Q: The target is a SnoaL-like domain-containing protein: MKIIILVLSLSFFSFTFAQNHNGEKAEINKVVQQFKESIIKKDSVTFYSLFHENPVVWIGLVKDKTQQKRVELNPANTKNFFRDTYEIFFRGILEEKDATEEKFEDVQIINDEVIASVTFNYSFWFNNKMTNWGKEFWHLIKVDGKWKITSVVYSYELTKYYPKPK

The starting nanobody, numbered sequentially along its chain: EVQLVESGGGLVQPGGSLRLSCAASGFTFSGRAMSWVRQAPGKGLEWVATITADSSGKDYVDSVKGRFTISRDNAKKSLYLQMNSLRAEDTAVYYCARLHLFFHELDYRGQGTLVTVSS

Backbone model:
Amino acid sequence: MKIIILVLSLSFFSFTFAQNHNGEKAEINKVVQQFKESIIKKDSVTFYSLFHENPVVWIGLVKDKTQQKRVELNPANTKNFFRDTYEIFFRGILEEKDATEEKFEDVQIINDEVIASVTFNYSFWFNNKMTNWGKEFWHLIKVDGKWKITSVVYSYELTKYYPKPK
Amino acid sequence: EVQLVESGGGLVQPGGSLRLSCAASGFTFSGRAMSWVRQAPGKGLEWVATITADSSGKDYVDSVKGRFTISRDNAKKSLYLQMNSLRAEDTAVYYCARLHLFFHELDYRGQGTLVTVSS
Repeated sequence: MKIIILVLSLSFFSFTFAQNHNGEKAEINKVVQQFKESIIKKDSVTFYSLFHENPVVWIGLVKDKTQQKRVELNPANTKNFFRDTYEIFFRGILEEKDATEEKFEDVQIINDEVIASVTFNYSFWFNNKMTNWGKEFWHLIKVDGKWKITSVVYSYELTKYYPKPK
Repeated sequence: EVQLVESGGGLVQPGGSLRLSCAASGFTFSGRAMSWVRQAPGKGLEWVATITADSSGKDYVDSVKGRFTISRDNAKKSLYLQMNSLRAEDTAVYYCARLHLFFHELDYRGQGTLVTVSS
């Protein structure tokens, strides 16, 4: 009887602690969906609204296999690290004639009430044809009741050199 | 159509200076990272320098650090390479090149401008 009561108390505490942030996870998932939809719709107003005030980190890295291949084909491609901004990224989306889409897999959200990370595997598609795939990490903060992205860091392979495994 | 036109090459003595220019048209220049690459006689292409769209980041191959400065003027749609303390090993055709926004490969380059460093 004493052991059963103690086990129930621990389970209740763990269950209560785990549920503290489910409402915030739903809000953060909405940011994820708006990010995806804005790329499909080429909606810069929605896309820019998802980010905190500059500076916001935007960094891409070419993964080792693709980088090795890029250098083999063109020795001038030795730099594998690239900085940009979310505005310059999306200006490229707006100028692109092809339909654009980023697909997410295995989305994981870790958060408290005011900070979050989002991690996922991504693929990027032009006219329903995958061009690159990799991992993407976000950090977010909650300011004035809204979740805002403060950093996007990603790494990738180019599908033309290394198709995404199944 | 995308055009990149290099100028400012010429013959210079060791220890001299040159300033290369690149005029860009046919795309939103202020939205693209840009590079200089070069090809020495009988050799492959070599990356020299890269500048971010907003000029906040500049990177150089080790052999030109401290001697070369990449810069840009987004209002004039122009890319520059200031080359100081030139050496015979800097003799090459220099190309202005654009980075693909999403794949970060060099997707366009100009016809090049020849730099010859010799006595």

A: All structures and binding outcomes here are computed predictions, with no measurements behind them.

Q: In the binder's CDR3, F103 rests against target T131 and L158, with a backbone hydrogen bond to Y156. Does F103Y improve affinity?

A: No, predicted affinity is steady, so the start remains the working design. Tyrosine keeps the packing but loses that bond, and its hydroxyl apparently adds little.

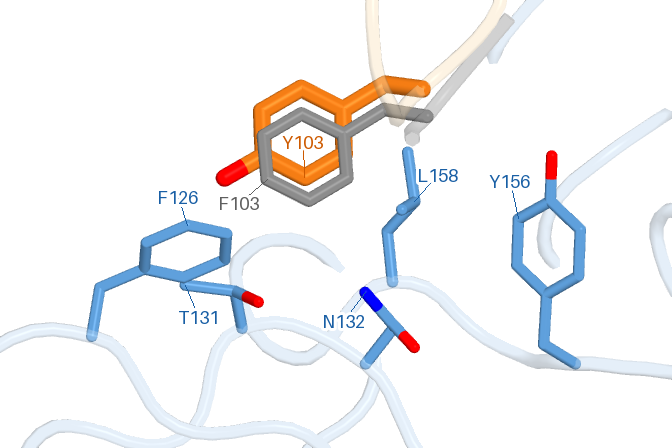
F103Y near target T131, Y156 and L158, with the old side chain gray, the new one orange and target residues blue. These views use one predicted model apiece and draw its polar contacts as dashes; some don't hold up in repeat predictions, and the text doesn't count them.

Q: G31 in CDR1 grazes target I88 and R91, while D59 in CDR2 forms a salt bridge with target K79. What's the verdict on G31R with D59E?

A: Unfavorable: weaker predicted binding. R31 pairs with target E95, but E59 switches to target R83, and binder T50 also leaves K79. That loosening may be the cost, though this round cannot separate the substitutions.

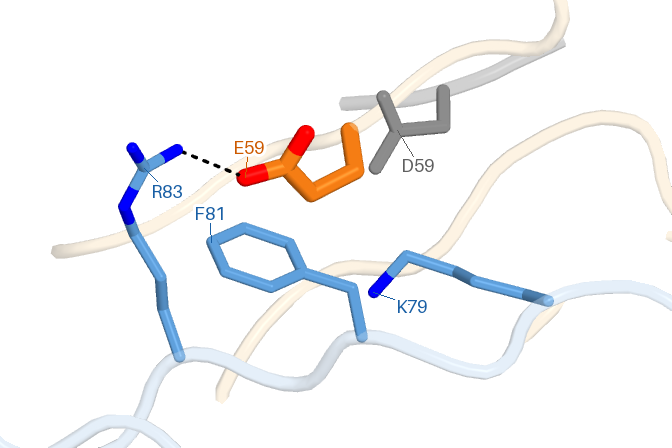
D59E beside target K79, F81 and R83.

Q: E105 in CDR3 forms salt bridges with target R70 and K160, touches L158 and hydrogen-bonds to Y161. After E105I, how well does the nanobody bind?

A: Far less well, by prediction, and no reliable pose emerges. Isoleucine cannot pair with those positive charges, which probably explains the loss.

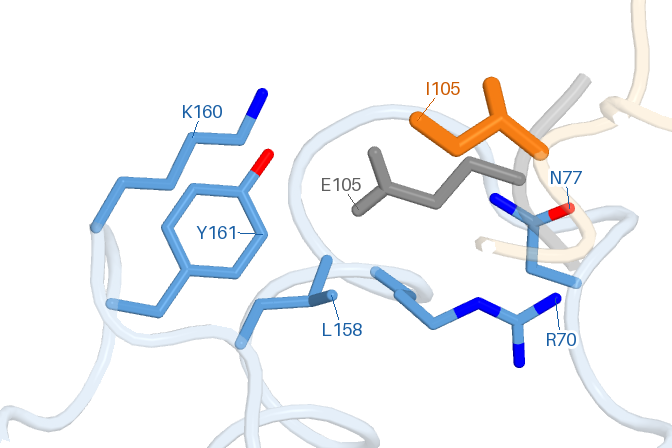
E105I with target R70, K160 and Y161.

Q: In CDR2, A53 skims target I88 and K58 skims target R83. Does A53L with K58Q improve affinity?

A: No, predicted affinity drops sharply, and the binder cannot be placed with confidence. Such faint original contacts leave the cause unclear.

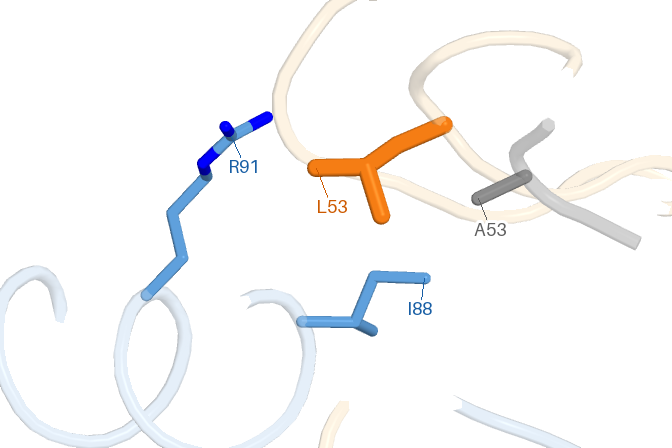
A53L near target I88 and R91.

Q: What's the verdict on D59E alone, lengthening the binder side chain that lies against target K79 and pairs with its charge?

A: Indifferent: no real predicted change. The salt bridge survives without the packing. The earlier loss therefore seems to involve G31R, alone or in combination.

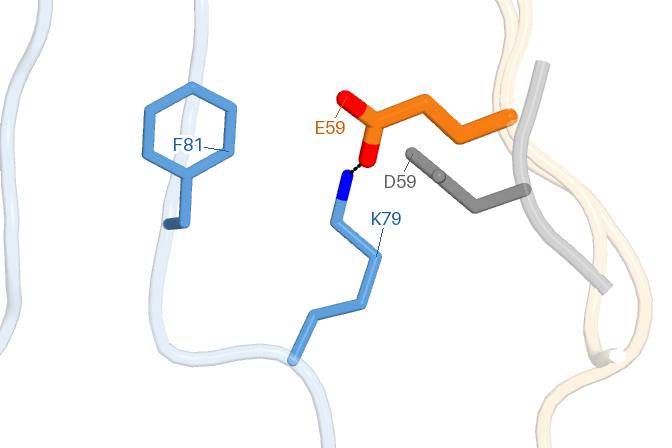
D59E with target K79 and F81.

Q: H104 in CDR3 nestles against target F82 and Y156, hydrogen-bonding to Y156 and, through backbone, R70. How is binding after H104I?

A: It is predicted to be much weaker, with no dependable pose. A branched, nonpolar side chain may fit poorly where a flat, polar ring sits.

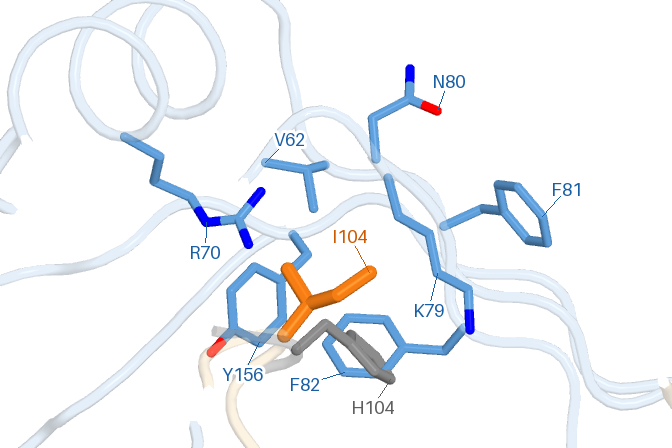
H104I among target R70, F82 and Y156.

Q: T52 in CDR2 only brushes target R83. Does T52N improve affinity?

A: Yes, predicted affinity improves, and T52N enters the working design. Asparagine hydrogen-bonds to the backbone of R83, probably because its amide reaches farther than threonine's hydroxyl.

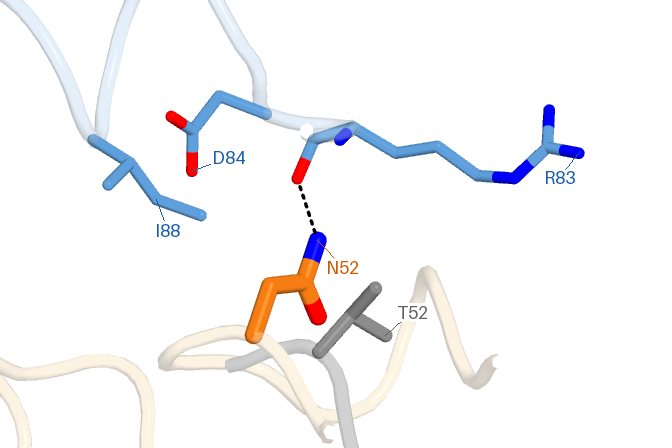
T52N beside target R83, D84 and I88.

Q: Nearby in CDR2, G57 hardly reaches target R83. What's the verdict on G57F?

A: Favorable: stronger predicted binding, so it is kept. The ring lies against target R83 and D84, and binder N52 gains a hydrogen bond to D84. Covering this surface seems to outweigh a lost contact between framework L45 and target A76.

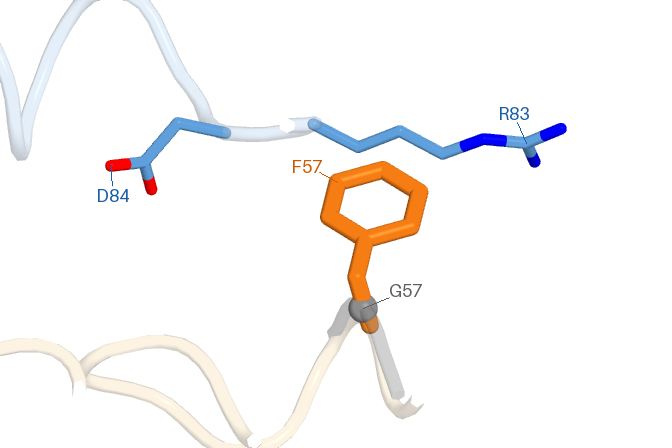
G57F with target R83 and D84.

Q: In this working design, binder H104 leans on target F82. After H104E, how well does it bind?

A: Probably less well, the prediction says. Glutamate contacts target K79, F81 and F82 and forms a salt bridge with K79, but CDR3 neighbors F103, E105 and L106 each lose a contact. The new pairing may pull the loop out of place.

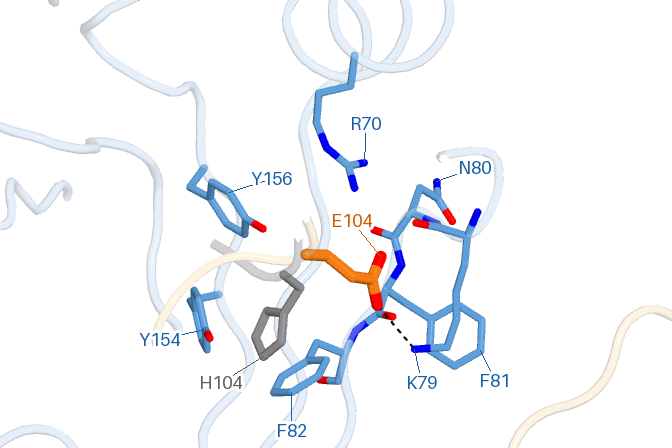
H104E among target R70, K79, F81 and F82.

Q: Neither G31 in CDR1 nor H100 in CDR3 now touches the target consistently. Does G31N with H100T improve affinity?

A: Yes, computed affinity rises, and both join the working design. N31 hydrogen-bonds to R91 and E95 on a target helix, and binder S30 gains a backbone bond to R91. T100 makes no lasting contact, which suggests N31 as the contributor, but neither substitution is tested alone.

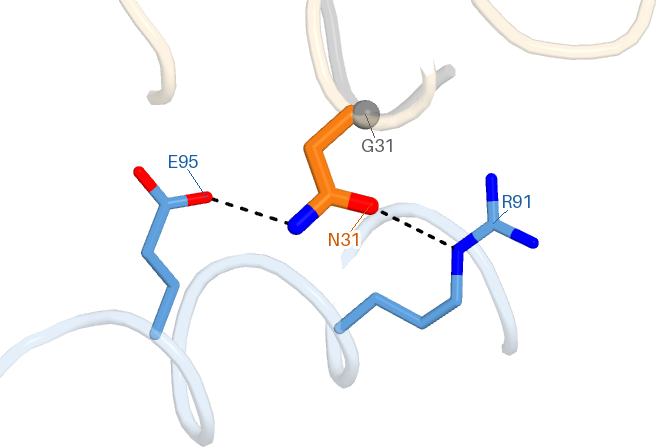
G31N beside target R91 and E95.

Q: F102 in CDR3 sits among target F89, G92, I93 and F126. What's the verdict on F102Y?

A: Unfavorable: binding is expected to weaken. Tyrosine keeps those contacts and hydrogen-bonds to the backbone of G92 and I93, but binder S30 and N31 lose their bonds to target R91. Fitting a hydroxyl into this nonpolar patch may shift the binder.

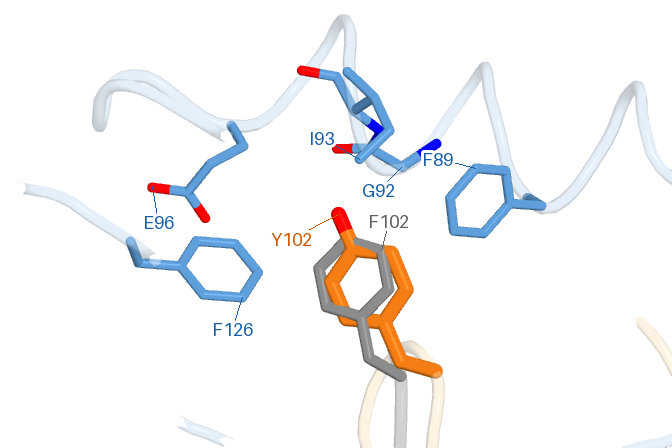
F102Y among target F89, G92, I93 and F126.

Q: Binder A53 now rests on target I88, while binder F103 touches target N132 and L158 and makes backbone bonds to R70 and Y156. How is binding after A53I with F103Y?

A: Far weaker, as modelled. I53 also reaches target R91, and Y103 hydrogen-bonds to target T131 and N132, yet CDR1 loses its bonds to R91 and binder D54 leaves I88. Since F103Y alone is neutral in the starting design, bulk at position 53 is the likelier cause.

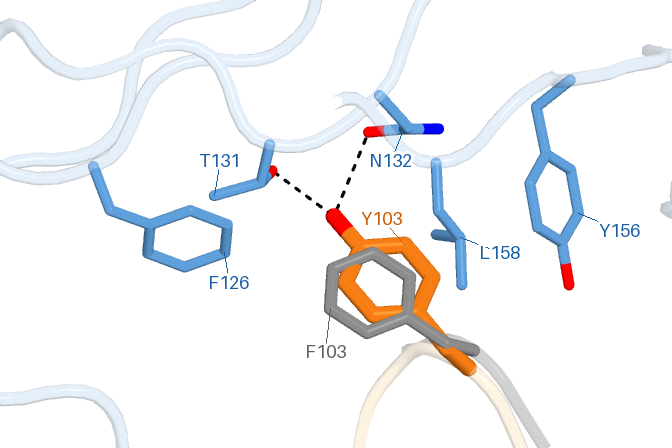
F103Y near target T131, N132, Y156 and L158.

Q: Binder F57 covers target R83 and D84, and F103 has the same contacts as before. Does F57N with F103E improve affinity?

A: No, predicted affinity holds steady, and neither is kept. N57 still touches R83, while E103 retains target L158 and the backbone bond to Y156. Neither ring appears essential here, although opposing effects could cancel.

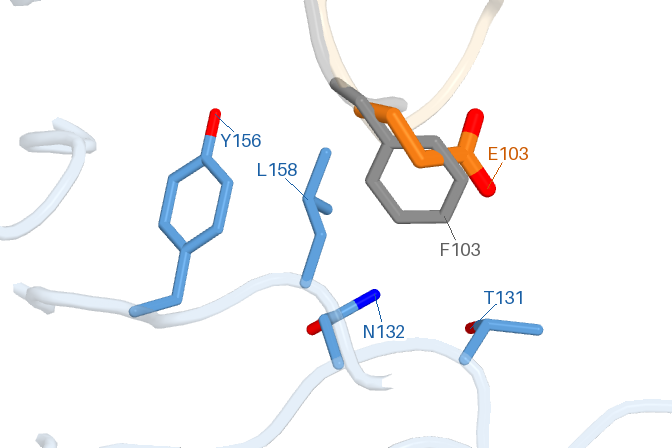
F103E with target N132, Y156 and L158.

Q: T28 in CDR1 just grazes target E95. What's the verdict on T28K?

A: Indifferent: predicted binding hardly moves. Lysine stays at the margin and forms no salt bridge with E95. Binder S30 and N31 lose their bonds to target R91 here too, so that loss alone probably cannot explain the weaker variants.

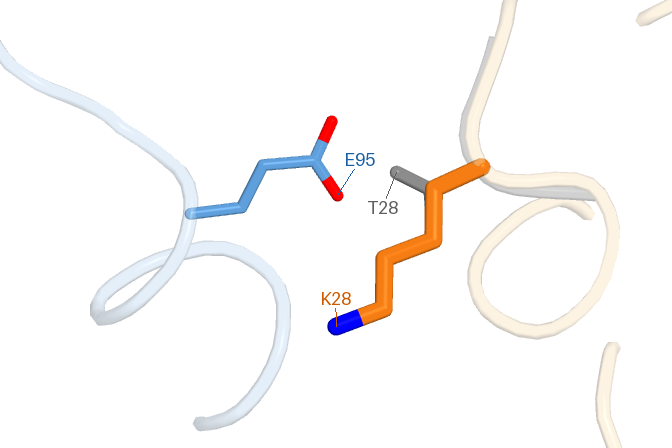
T28K near target E95.

Q: After F102V, which removes the binder's ring from target F89, G92, I93 and F126, how well does it bind?

A: Less well, by prediction. Valine holds F89 and F126 but loses G92 and I93, and is probably too small to span the patch.

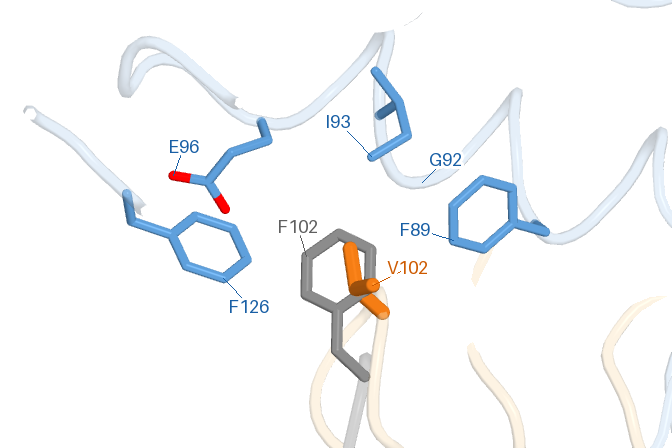
F102V with target F89, G92, I93 and F126.

Q: L101 in CDR3 lies on target G92, part of the patch that binder F102 covers. Does L101V with F102I improve affinity?

A: No, predicted affinity falls steeply. V101 keeps G92, but I102 touches only target F126. Poor filling of the patch is a plausible reason, though L101V may contribute.

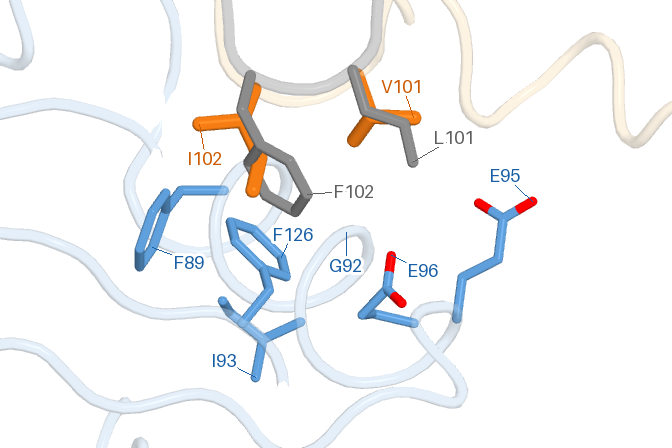
F102I and L101V near target F89, G92, I93 and F126.

Q: S30 in CDR1 makes a backbone hydrogen bond to target R91. What's the verdict on S30F?

A: Indifferent: no real change is predicted, and serine stays. Phenylalanine merely brushes R91, again suggesting that this bond is dispensable.

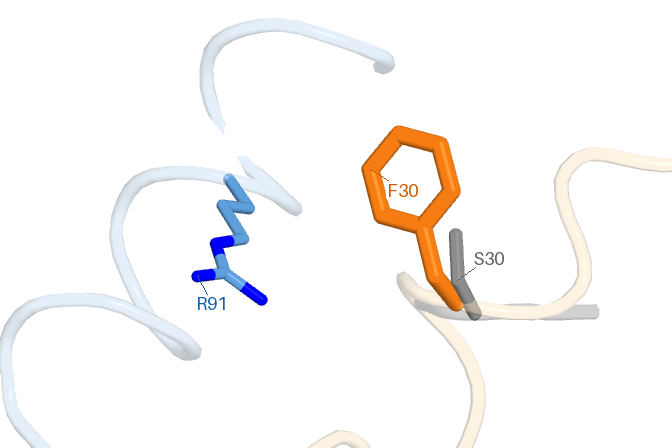
S30F beside target R91.

Q: Binder F103 contacts target N132 and L158, with backbone bonds to R70 and Y156. How is binding after F103N?

A: About the same, as predicted, so phenylalanine stays. Asparagine keeps L158 and the Y156 bond, which evidently need no aromatic ring.

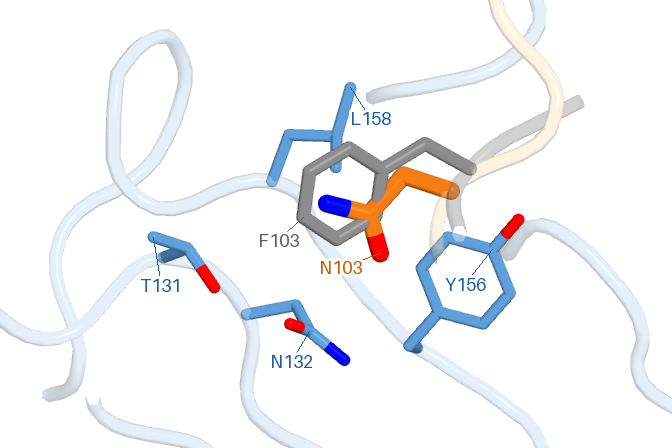
F103N with target N132, Y156 and L158.

Q: Which design ranks best overall?

A: The one carrying G31N, T52N, G57F and H100T, predicted to bind far better than the start: EVQLVESGGGLVQPGGSLRLSCAASGFTFSNRAMSWVRQAPGKGLEWVATINADSSFKDYVDSVKGRFTISRDNAKKSLYLQMNSLRAEDTAVYYCARLTLFFHELDYRGQGTLVTVSS

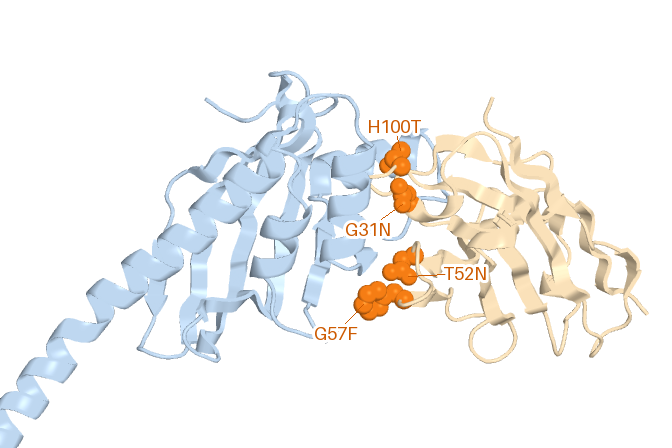
The final complex, with the target pale blue, the binder pale orange and side chains that differ from the start as orange spheres.

Q: What does this target want from a binder?

A: The predictions favor a CDR3 with three anchors: phenylalanine at 102 across target F89, G92, I93 and F126, histidine at 104 against target F82, and glutamate at 105 beside target R70 and K160. In CDR2, they favor asparagine at 52 and phenylalanine over glycine at 57, both engaging target R83 and D84. They also favor asparagine at 31, facing target R91 and E95, in company with threonine at 100.

Binder position 103 looks tolerant, and the substitutions tried at 28 and 30 make little difference. The predictions argue against replacing the anchors and, less certainly, against arginine at 31 or bulk at 53. An added hydrogen bond or salt bridge does not ensure better predicted binding when other contacts give way.